Q: What chemical problem does this site on a helix-turn-helix domain-containing protein pose for a nanobody?

A: Its helices and loops mix aromatic and aliphatic side chains with charges of both signs. A binder has to cover greasy surface without stranding polar groups away from water.

Q: The target sequence is: MEKYLTSNSVCEMFHISKRTLNRWQEKTPWGVPFPAPAFGSDGGTMKRYLTTEVIAWEEKCQVSEPVKKAI

The starting nanobody, 122 residues long, is: EVQVVESGGGLVQPGGSLRLSCAASGFSSGSTVMGMGWYRQAPGNQHERVAYIFKLGNTNYPDSVKGRFTISRDNAKNTGYLQMNSLKSEDTAVYYCATIILDDDDTLYEYWGQGTQVTVSS

The predicted pose of the binder on its target:
Amino acid sequence: MEKYLTSNSVCEMFHISKRTLNRWQEKTPWGVPFPAPAFGSDGGTMKRYLTTEVIAWEEKCQVSEPVKKAI
Amino acid sequence: EVQVVESGGGLVQPGGSLRLSCAASGFSSGSTVMGMGWYRQAPGNQHERVAYIFKLGNTNYPDSVKGRFTISRDNAKNTGYLQMNSLKSEDTAVYYCATIILDDDDTLYEYWGQGTQVTVSS
């Protein structure tokens, strides 16, 4: 896996929209915000996410109690 | 309508292996399976989680099955698997698959299957 991920790659990995990825910067259903880009910004250099931080985020989500809708 | 279907249960001898499958279907095109877990309930025992796998493949197991059970998933087919090795009589239970589905409005839903019987006996 590459050291860095683009926003497009993150969206493909999780099957989410860029709108969802932006919301995840503030919070996610697991209560753990998605990692901020290591560098880059909207309108500037393309955002790059550290792959290791994305993996660590997922590990934190596994031990969290997500907000779920009852069926 | 979302459906979760388990398969692969059966009778096996101690020390044997068995592979369970869990297929999720019927969710909208904007949804994705974010996680899958396997749970079991043995006669006379409490319900317990025996494996969990998240979208990127991170896994979690209780000590009672760690090293013997392996959960995996095929994201292209929204199917999960539980490989059970070195089975013991105490693994006898009904095994349930539960899936966590994220829809396109960032809401998580939890869906459960009907269960599949696993019996470990001589």
């Amino acid at each position: 896996m590459e050291k860095y991920l683009t926003s497009n790659s993150v969206c493909e990995m999780f099957h989410i929209s860029k709108r969802t990825l932006n919301r995840w910067q503030e919070k996610t259903p697991w209560g753990v915000p998605f990692p901020a880009p290591a560098f880059g910004s909207d309108g500037g250099t393309m955002k790059r996410y550290l792959t290791t931080e994305v993996i660590a985020w997922e590990e934190k989500c596994q031990v969290s109690e997500p907000v779920k809708k009852a069926i | 309508e979302v459906q979760v279907v388990e398969s692969g249960g059966g009778l096996v001898q101690p020390g044997g292996s068995l592979r369970l499958s869990c297929a999720a279907s019927g969710f909208s095109s904007g949804s994705t399976v974010m996680g899958m877990g396997w749970y079991r309930q043995a006669p006379g025992n409490q319900h317990e989680r025996v494996a969990y796998i998240f979208k990127l493949g991170n896994t979690n197991y209780p000590d009672s099955v760690k090293g013997r059970f392996t959960i995996s998933r095929d994201n292209a087919k929204n199917t999960g698997y539980l490989q059970m090795n070195s089975l013991k009589s105490e693994d006898t239970a009904v095994y349930y698959c539960a899936t966590i589905i994220l829809d396109d409005d960032d809401t998580l839903y939890e869906y459960w299957g009907q269960g599949t019987q696993v019996t470990v006996s001589s």

Numbering runs sequentially along each chain, with no antibody scheme. What are the comparisons based on?

A: Both the structures and the binding changes are computed, not measured. Each step mutates the working design, meaning the best binder so far, and is compared with it.

Q: Is the Ile53Leu version a better binder than the start?

A: No, they are predicted to be on par. This CDR2 mutation only moves a branch in a hydrophobic side chain. Neither version has a reliable pose from which to read contacts, and the start remains the working design.

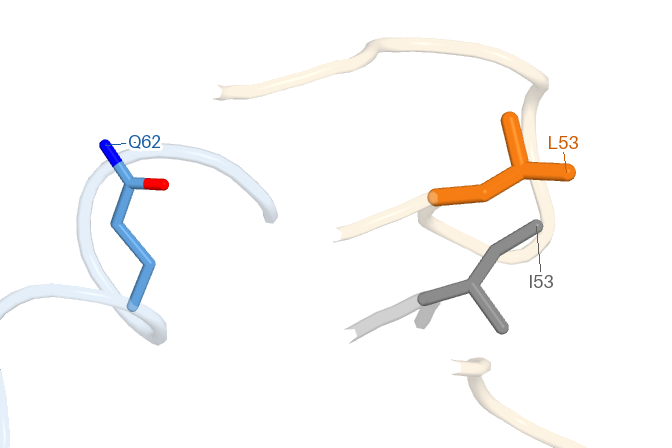
Ile53Leu is shown with target Gln62, with the old side chain gray, the new one orange and the target's residues blue. Only one of the repeated predictions is pictured each time, with dashes for its possible hydrogen bonds; a bond that most other predictions lack is treated as absent in the text.

Q: If the working design acquires Leu108His, which way does binding move?

A: Downward, by prediction, so leucine stays. A polar ring replaces a greasy side chain in CDR3, which may cost hydrophobic contact, but neither version is placed firmly enough to tell.

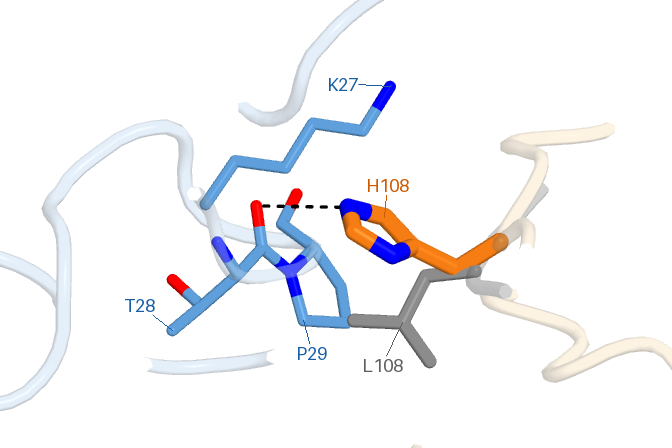
Leu108His is shown with target Lys27, Thr28 and Pro29, the old binder laid onto the new pose.

Q: Does Asp106Asn improve binding to the target?

A: Yes, in the model, and it is carried forward. The binder now takes a well-defined pose, with Asn106 in CDR3 hydrogen-bonding to target Trp24 and resting against target Pro29. A neutral amide is probably easier than a carboxylate to bury beside these rings.

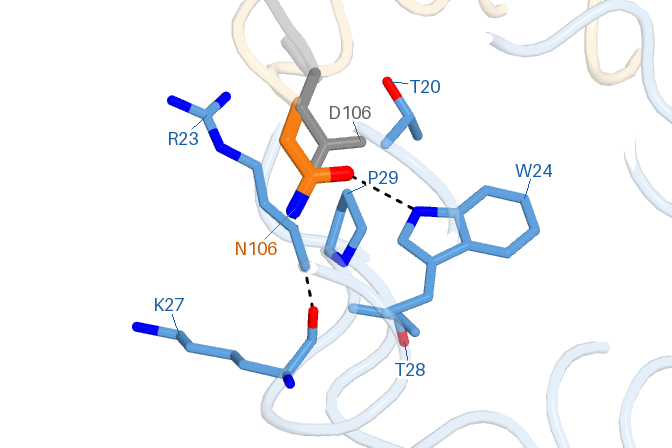
Asp106Asn is shown with target Arg23, Trp24, Lys27 and Pro29.

Q: What happens to binding with Lys55Leu/Glu110Lys?

A: Predicted binding weakens, and the pair is dropped. In the working design, Lys55 in CDR2 lies against target Phe14 and makes a backbone hydrogen bond to target Glu58, while Glu110 in CDR3 forms a salt bridge with target Lys68. The variant has no dependable pose. Charge reversal is a plausible cause, but this step cannot separate the mutations.

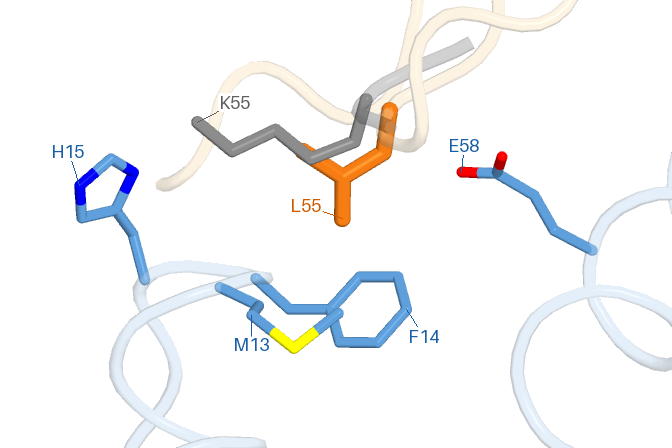
Lys55Leu, laid onto the earlier pose, is shown with target Phe14, His15 and Glu58.

Q: How does Leu56Phe/Asn60Trp alter recognition of the target?

A: Modelled recognition worsens, so neither is kept. In CDR2, Leu56 nestles against target Met13, Phe14 and Glu58, while Asn60 only grazes target Gln62. With both enlarged, the pose becomes uncertain, perhaps because one or both rings lack room.

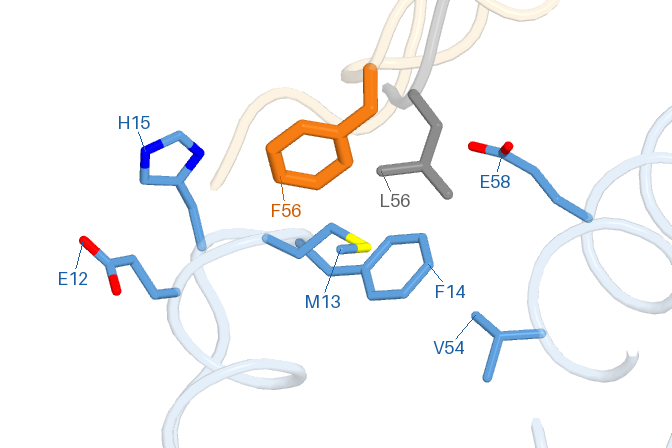
Leu56Phe is shown with target Met13, Phe14, Val54 and Glu58.

Q: Is Lys55Phe expected to keep, gain or lose binding?

A: It is expected to lose a great deal, and lysine stays. The binder can no longer be placed reliably. Lysine's flexible chain may lie along target Phe14 in a way that a rigid ring cannot.

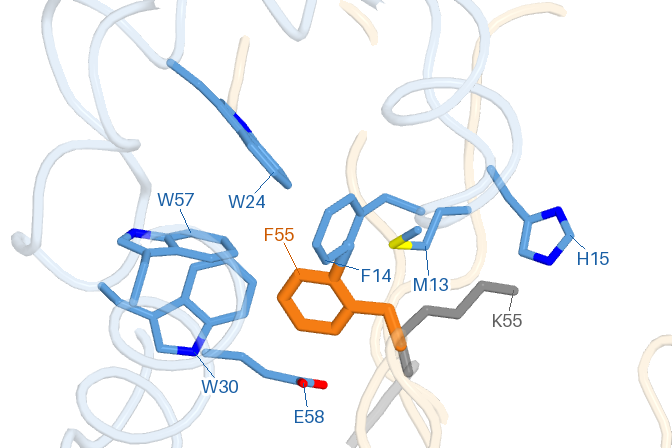
Lys55Phe is shown with target Phe14, His15, Trp57 and Glu58.

Q: Is the Leu56Tyr/Leu108Trp version a better binder than the working design?

A: No, it is predicted to be far poorer and is set aside. Binder Leu108 sits against target Pro29, Trp30, Pro66 and Lys68, and pairs its backbone with that of target Lys69. Both leucines thus have several close neighbours, and the variant finds no settled pose. Bulky aromatics could overcrowd either spot.

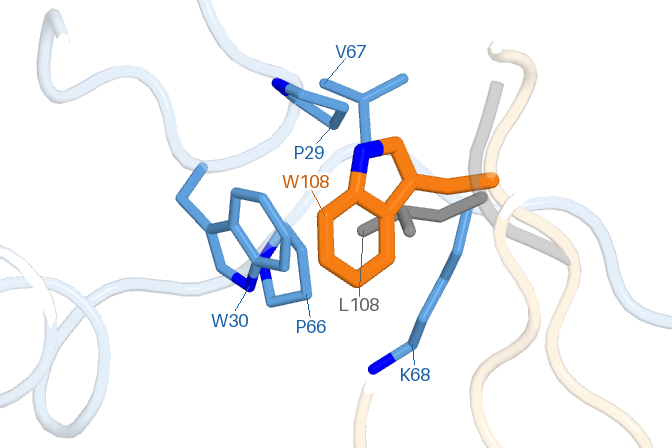
Leu108Trp, laid onto the earlier pose, is shown with target Pro29, Trp30, Pro66 and Lys68.

Q: Suppose the working design acquires Thr59Tyr/Ile100Gln. Where does binding go?

A: Sharply upward in the prediction, and both are adopted. In CDR2, Thr59 only brushes target Gln62, whereas Tyr59 makes a backbone hydrogen bond to it. In CDR3, Ile100 skims target Lys68, and Gln100 adds faint contact with target Trp30 and Pro66.

Binder Tyr52, Phe54 and Asn58 also gain contacts with target Gln62, Trp57 and Glu58 respectively, though some packing is lost elsewhere. CDR2 may be seating better against the helix, but neither mutation can take the credit alone.

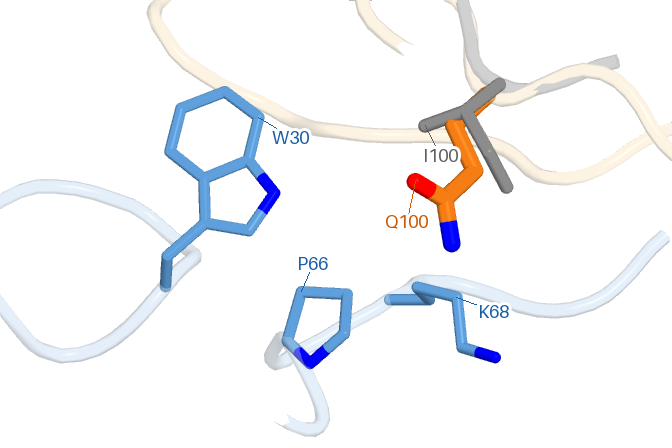
Ile100Gln is shown with target Trp30, Pro66 and Lys68.

Q: Does Lys55Val/Gln100Tyr improve binding?

A: No, it makes computed binding worse and is dropped. Binder Val55 still meets target Phe14, and Tyr100 leans on target Lys68. However, binder Met34 leaves target Phe14, and binder Asn58 loses its backbone bond to target Glu58. New contacts appear too, including a salt bridge from binder Asp104 to target Arg19, so the contacts give no clear explanation.

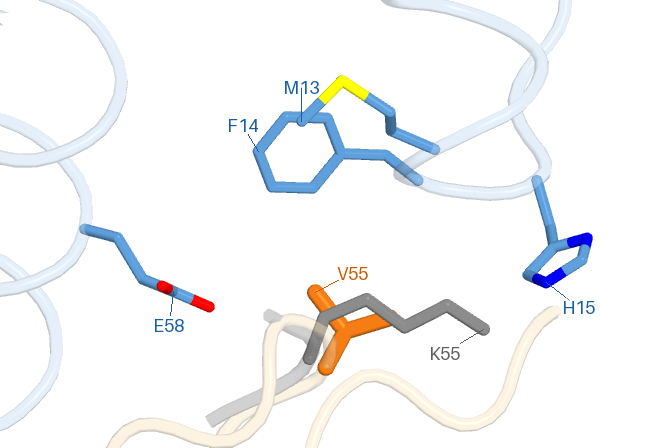
Lys55Val is shown with target Met13, Phe14, His15 and Glu58.

Q: What happens with Asn106Asp/Glu110Lys?

A: Predicted binding gets much weaker, so the working design stands. The pose shifts. Binder Asp106 keeps the hydrogen bond to target Trp24 and gains a salt bridge with target Arg23. Binder Lys110, though, gives up the bridge to target Lys68 and hardly reaches target Glu65 and Lys69. The lost bridge and the cost of burying aspartate could both contribute.

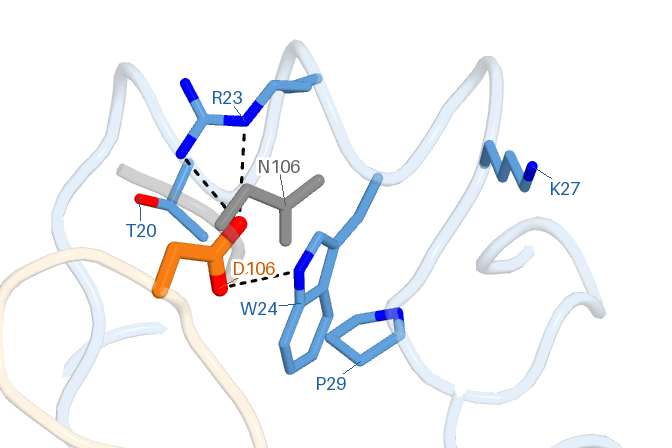
Asn106Asp is shown with target Thr20, Arg23 and Trp24.

Q: How does Asn58His/Asn60Ile change recognition?

A: It worsens greatly in the model, and both asparagines stay. Binder Asn58 hydrogen-bonds to target Glu58 through both side chain and backbone, whereas His58 merely rests against target Ile55, Glu58 and Glu59. Binder position 60 remains peripheral as the pose shifts. Losing those polar anchors may unseat CDR2, although the two mutations are confounded.

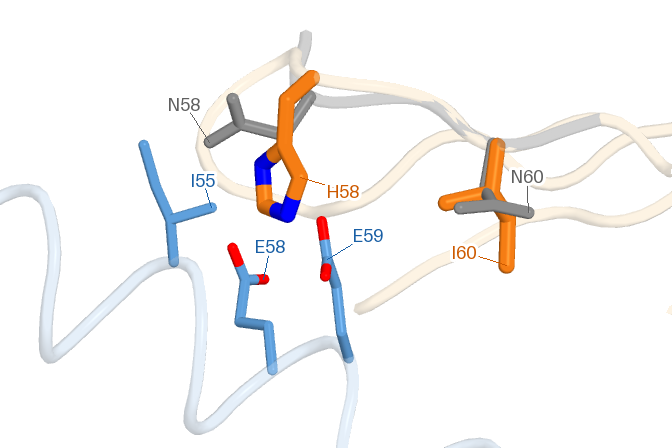
Asn58His/Asn60Ile is shown with target Ile55, Glu58 and Glu59, the old binder laid onto the new pose.

Q: Should Leu108Gly/Tyr109Asn keep, gain or lose binding?

A: A large loss is predicted, and the pair is discarded. Glycine removes the side chain that covers target Pro29, Trp30 and Pro66, and asparagine replaces the ring lying along target Lys69 and Ile71. No trustworthy pose remains. Less hydrophobic surface and a floppier CDR3 are both likely factors.

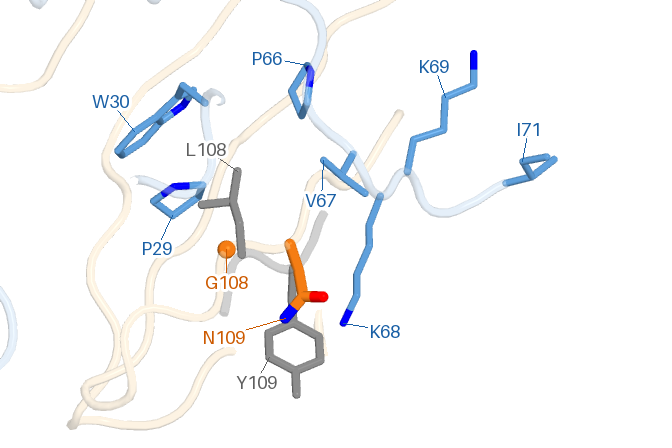
Leu108Gly/Tyr109Asn is shown with target Pro29, Trp30, Pro66, Lys69 and Ile71.

Q: Is the Thr107Trp version a better binder?

A: Yes, it is predicted to be better and becomes the working design. Both side chains at this CDR3 position contact target Lys69, but an indole can probably cover more of lysine's hydrocarbon stem. Binder Tyr109 also reaches target Ala70, and binder Phe54 regains target Gln62, although binder Asn58 loses some contact with target Glu58.

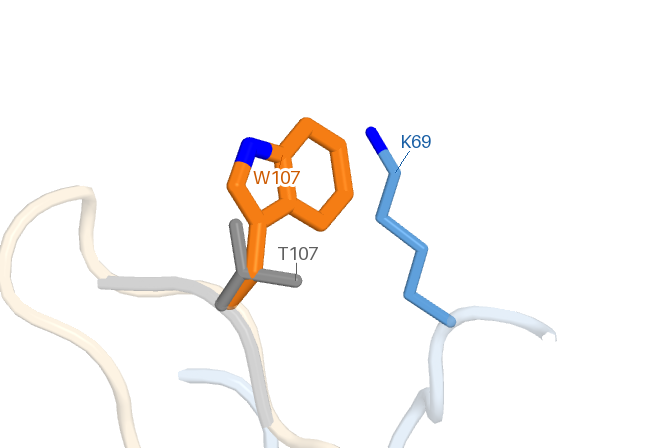
Thr107Trp is shown with target Lys69.

Q: If Leu56Asn/Tyr111Trp is added, which way does binding move?

A: Steeply downward, the model suggests, so neither is retained. Binder Leu56 covers target Met13 and Phe14, and Tyr111 in CDR3 touches target Ile71. The variant's placement is uncertain. An amide seems a poor match for leucine's greasy neighbours, but the larger ring at 111 may share the blame.

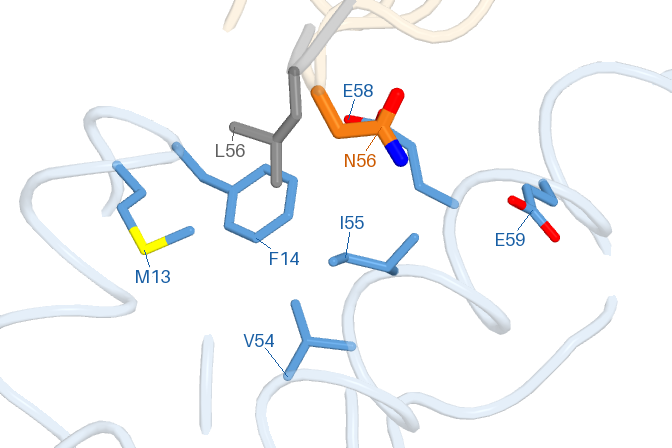
Leu56Asn, laid onto the earlier pose, is shown with target Met13, Phe14 and Glu58.

Q: Does Lys55Phe improve binding in the present working design?

A: No, predicted binding is worse, though less drastically than before, and lysine stays. Phenylalanine contacts target Phe14 and His15, as lysine now does. In CDR1, however, Met34 loses target Phe14, while Thr32 stops packing against target His15 and switches hydrogen-bond partner. The ring may be displacing the neighbouring loop.

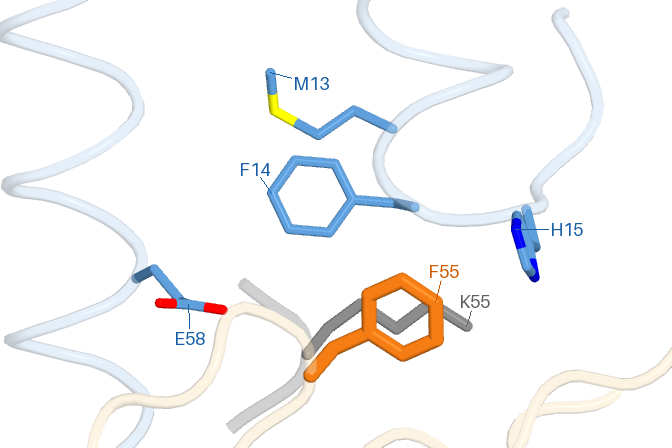
Lys55Phe is shown with target Met13, Phe14, His15 and Glu58.

Q: What happens to binding with Tyr52Phe/Phe54Met?

A: It is predicted to improve, and both CDR2 mutations are carried forward. Binder Phe52 keeps tyrosine's contact with target Gln62. Binder Met54 retains target Trp30, Glu58 and Gln62 but gives up Trp57 and Cys61.

Nearby, binder Lys55 gains a backbone hydrogen bond to target Glu58, binder Leu56 reaches target Ile55, and binder Asn58 bonds to that isoleucine's backbone. Flexible methionine may let the loop settle closer, though its effect is not isolated from the loss of the hydroxyl.

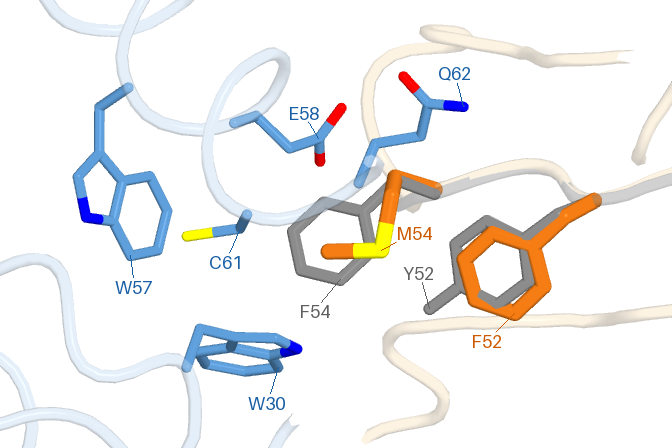
Tyr52Phe/Phe54Met is shown with target Trp30, Trp57, Glu58, Cys61 and Gln62.

Q: How does Asn58Leu alter recognition?

A: Computed recognition worsens, so asparagine stays. Leucine lies against target Glu58 and Glu59 and makes a backbone hydrogen bond to target Gln62, but it cannot replace the amide's bonds to target Glu58 and the Ile55 backbone. Together with the histidine variant, this suggests that the position needs well-placed hydrogen bonds more than packing.

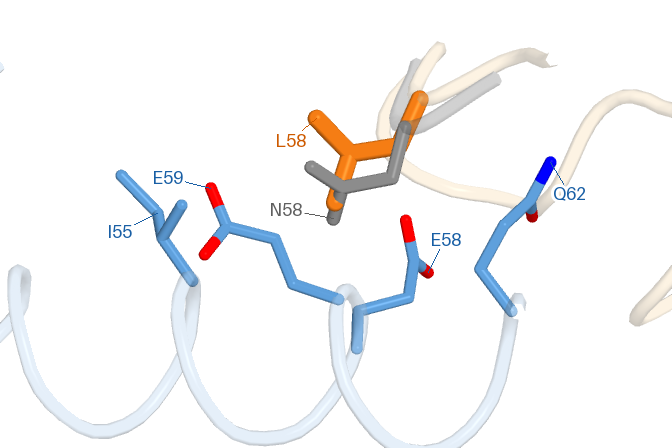
Asn58Leu is shown with target Ile55, Glu58, Glu59 and Gln62.

Q: Is Glu110Lys alone expected to keep, gain or lose binding?

A: It is expected to lose heavily, and glutamate stays. The salt bridge with target Lys68 is traded for one with target Glu65. Meanwhile, binder Leu108 loses its backbone pairing with target Lys69, and binder Tyr109 loses its packing there. The original bridge probably helps align CDR3 with the target's tail, which the new one does not.

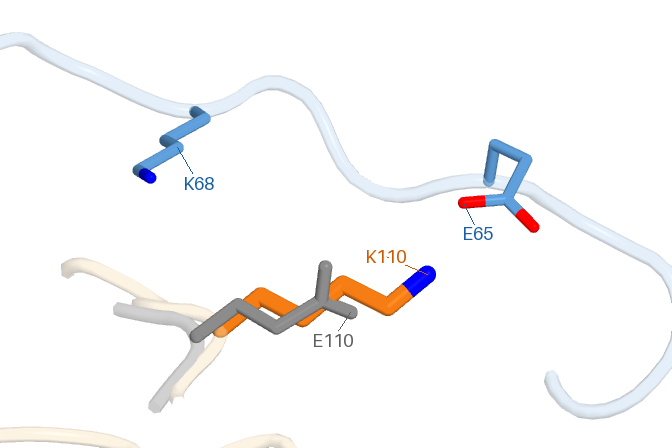
Glu110Lys is shown with target Glu65 and Lys68.

Q: Which design comes out best overall?

A: The one carrying Tyr52Phe/Phe54Met/Thr59Tyr/Ile100Gln/Asp106Asn/Thr107Trp. It is predicted to bind far better than the start, with a confidently modelled interface.

Its sequence is: EVQVVESGGGLVQPGGSLRLSCAASGFSSGSTVMGMGWYRQAPGNQHERVAFIMKLGNYNYPDSVKGRFTISRDNAKNTGYLQMNSLKSEDTAVYYCATQILDDDNWLYEYWGQGTQVTVSS

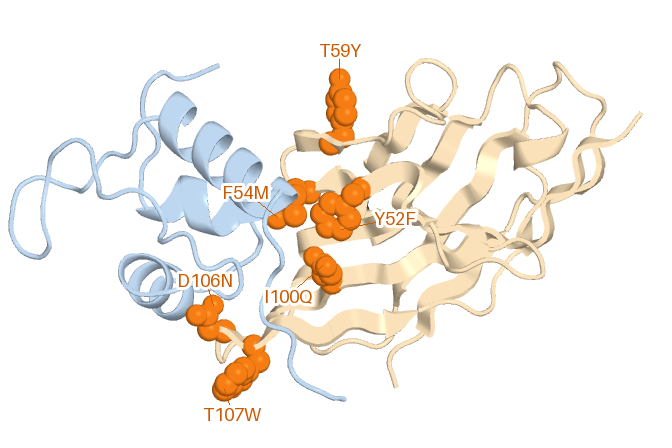
The final complex is shown with the target pale blue, the binder pale orange and the side chains that differ from the start as orange spheres.

Q: What does this target want from a binder?

A: The predictions favor a CDR2 fitted against target Phe14 and the helix bearing Glu58 and Gln62. That means lysine at binder position 55, leucine at 56 and a hydrogen-bonding asparagine at 58. Binder Phe52 with Met54, and Tyr59 with Gln100, are supported only as pairs. From CDR1, Met34 adds cover over target Phe14, Trp24 and Trp30.

In CDR3, they favor a neutral amide at 106 beside target Trp24, tryptophan at 107 against target Lys69, leucine at 108 over target Pro29 and Trp30, and an acid at 110 facing target Lys68. Binder Tyr109 and Tyr111 line the target's tail, and binder Asp105 bridges to target Arg19 and Arg23, though none of these three is varied alone.

The clearest things to avoid are lysine at binder position 110, phenylalanine at 55 and leucine at 58. Replacing binder Leu56 or Leu108 also looks unfavorable, mostly on the evidence of paired mutations. In these models, a new salt bridge or a bigger hydrophobic side chain does not guarantee a gain, particularly when neighbouring residues lose their hold.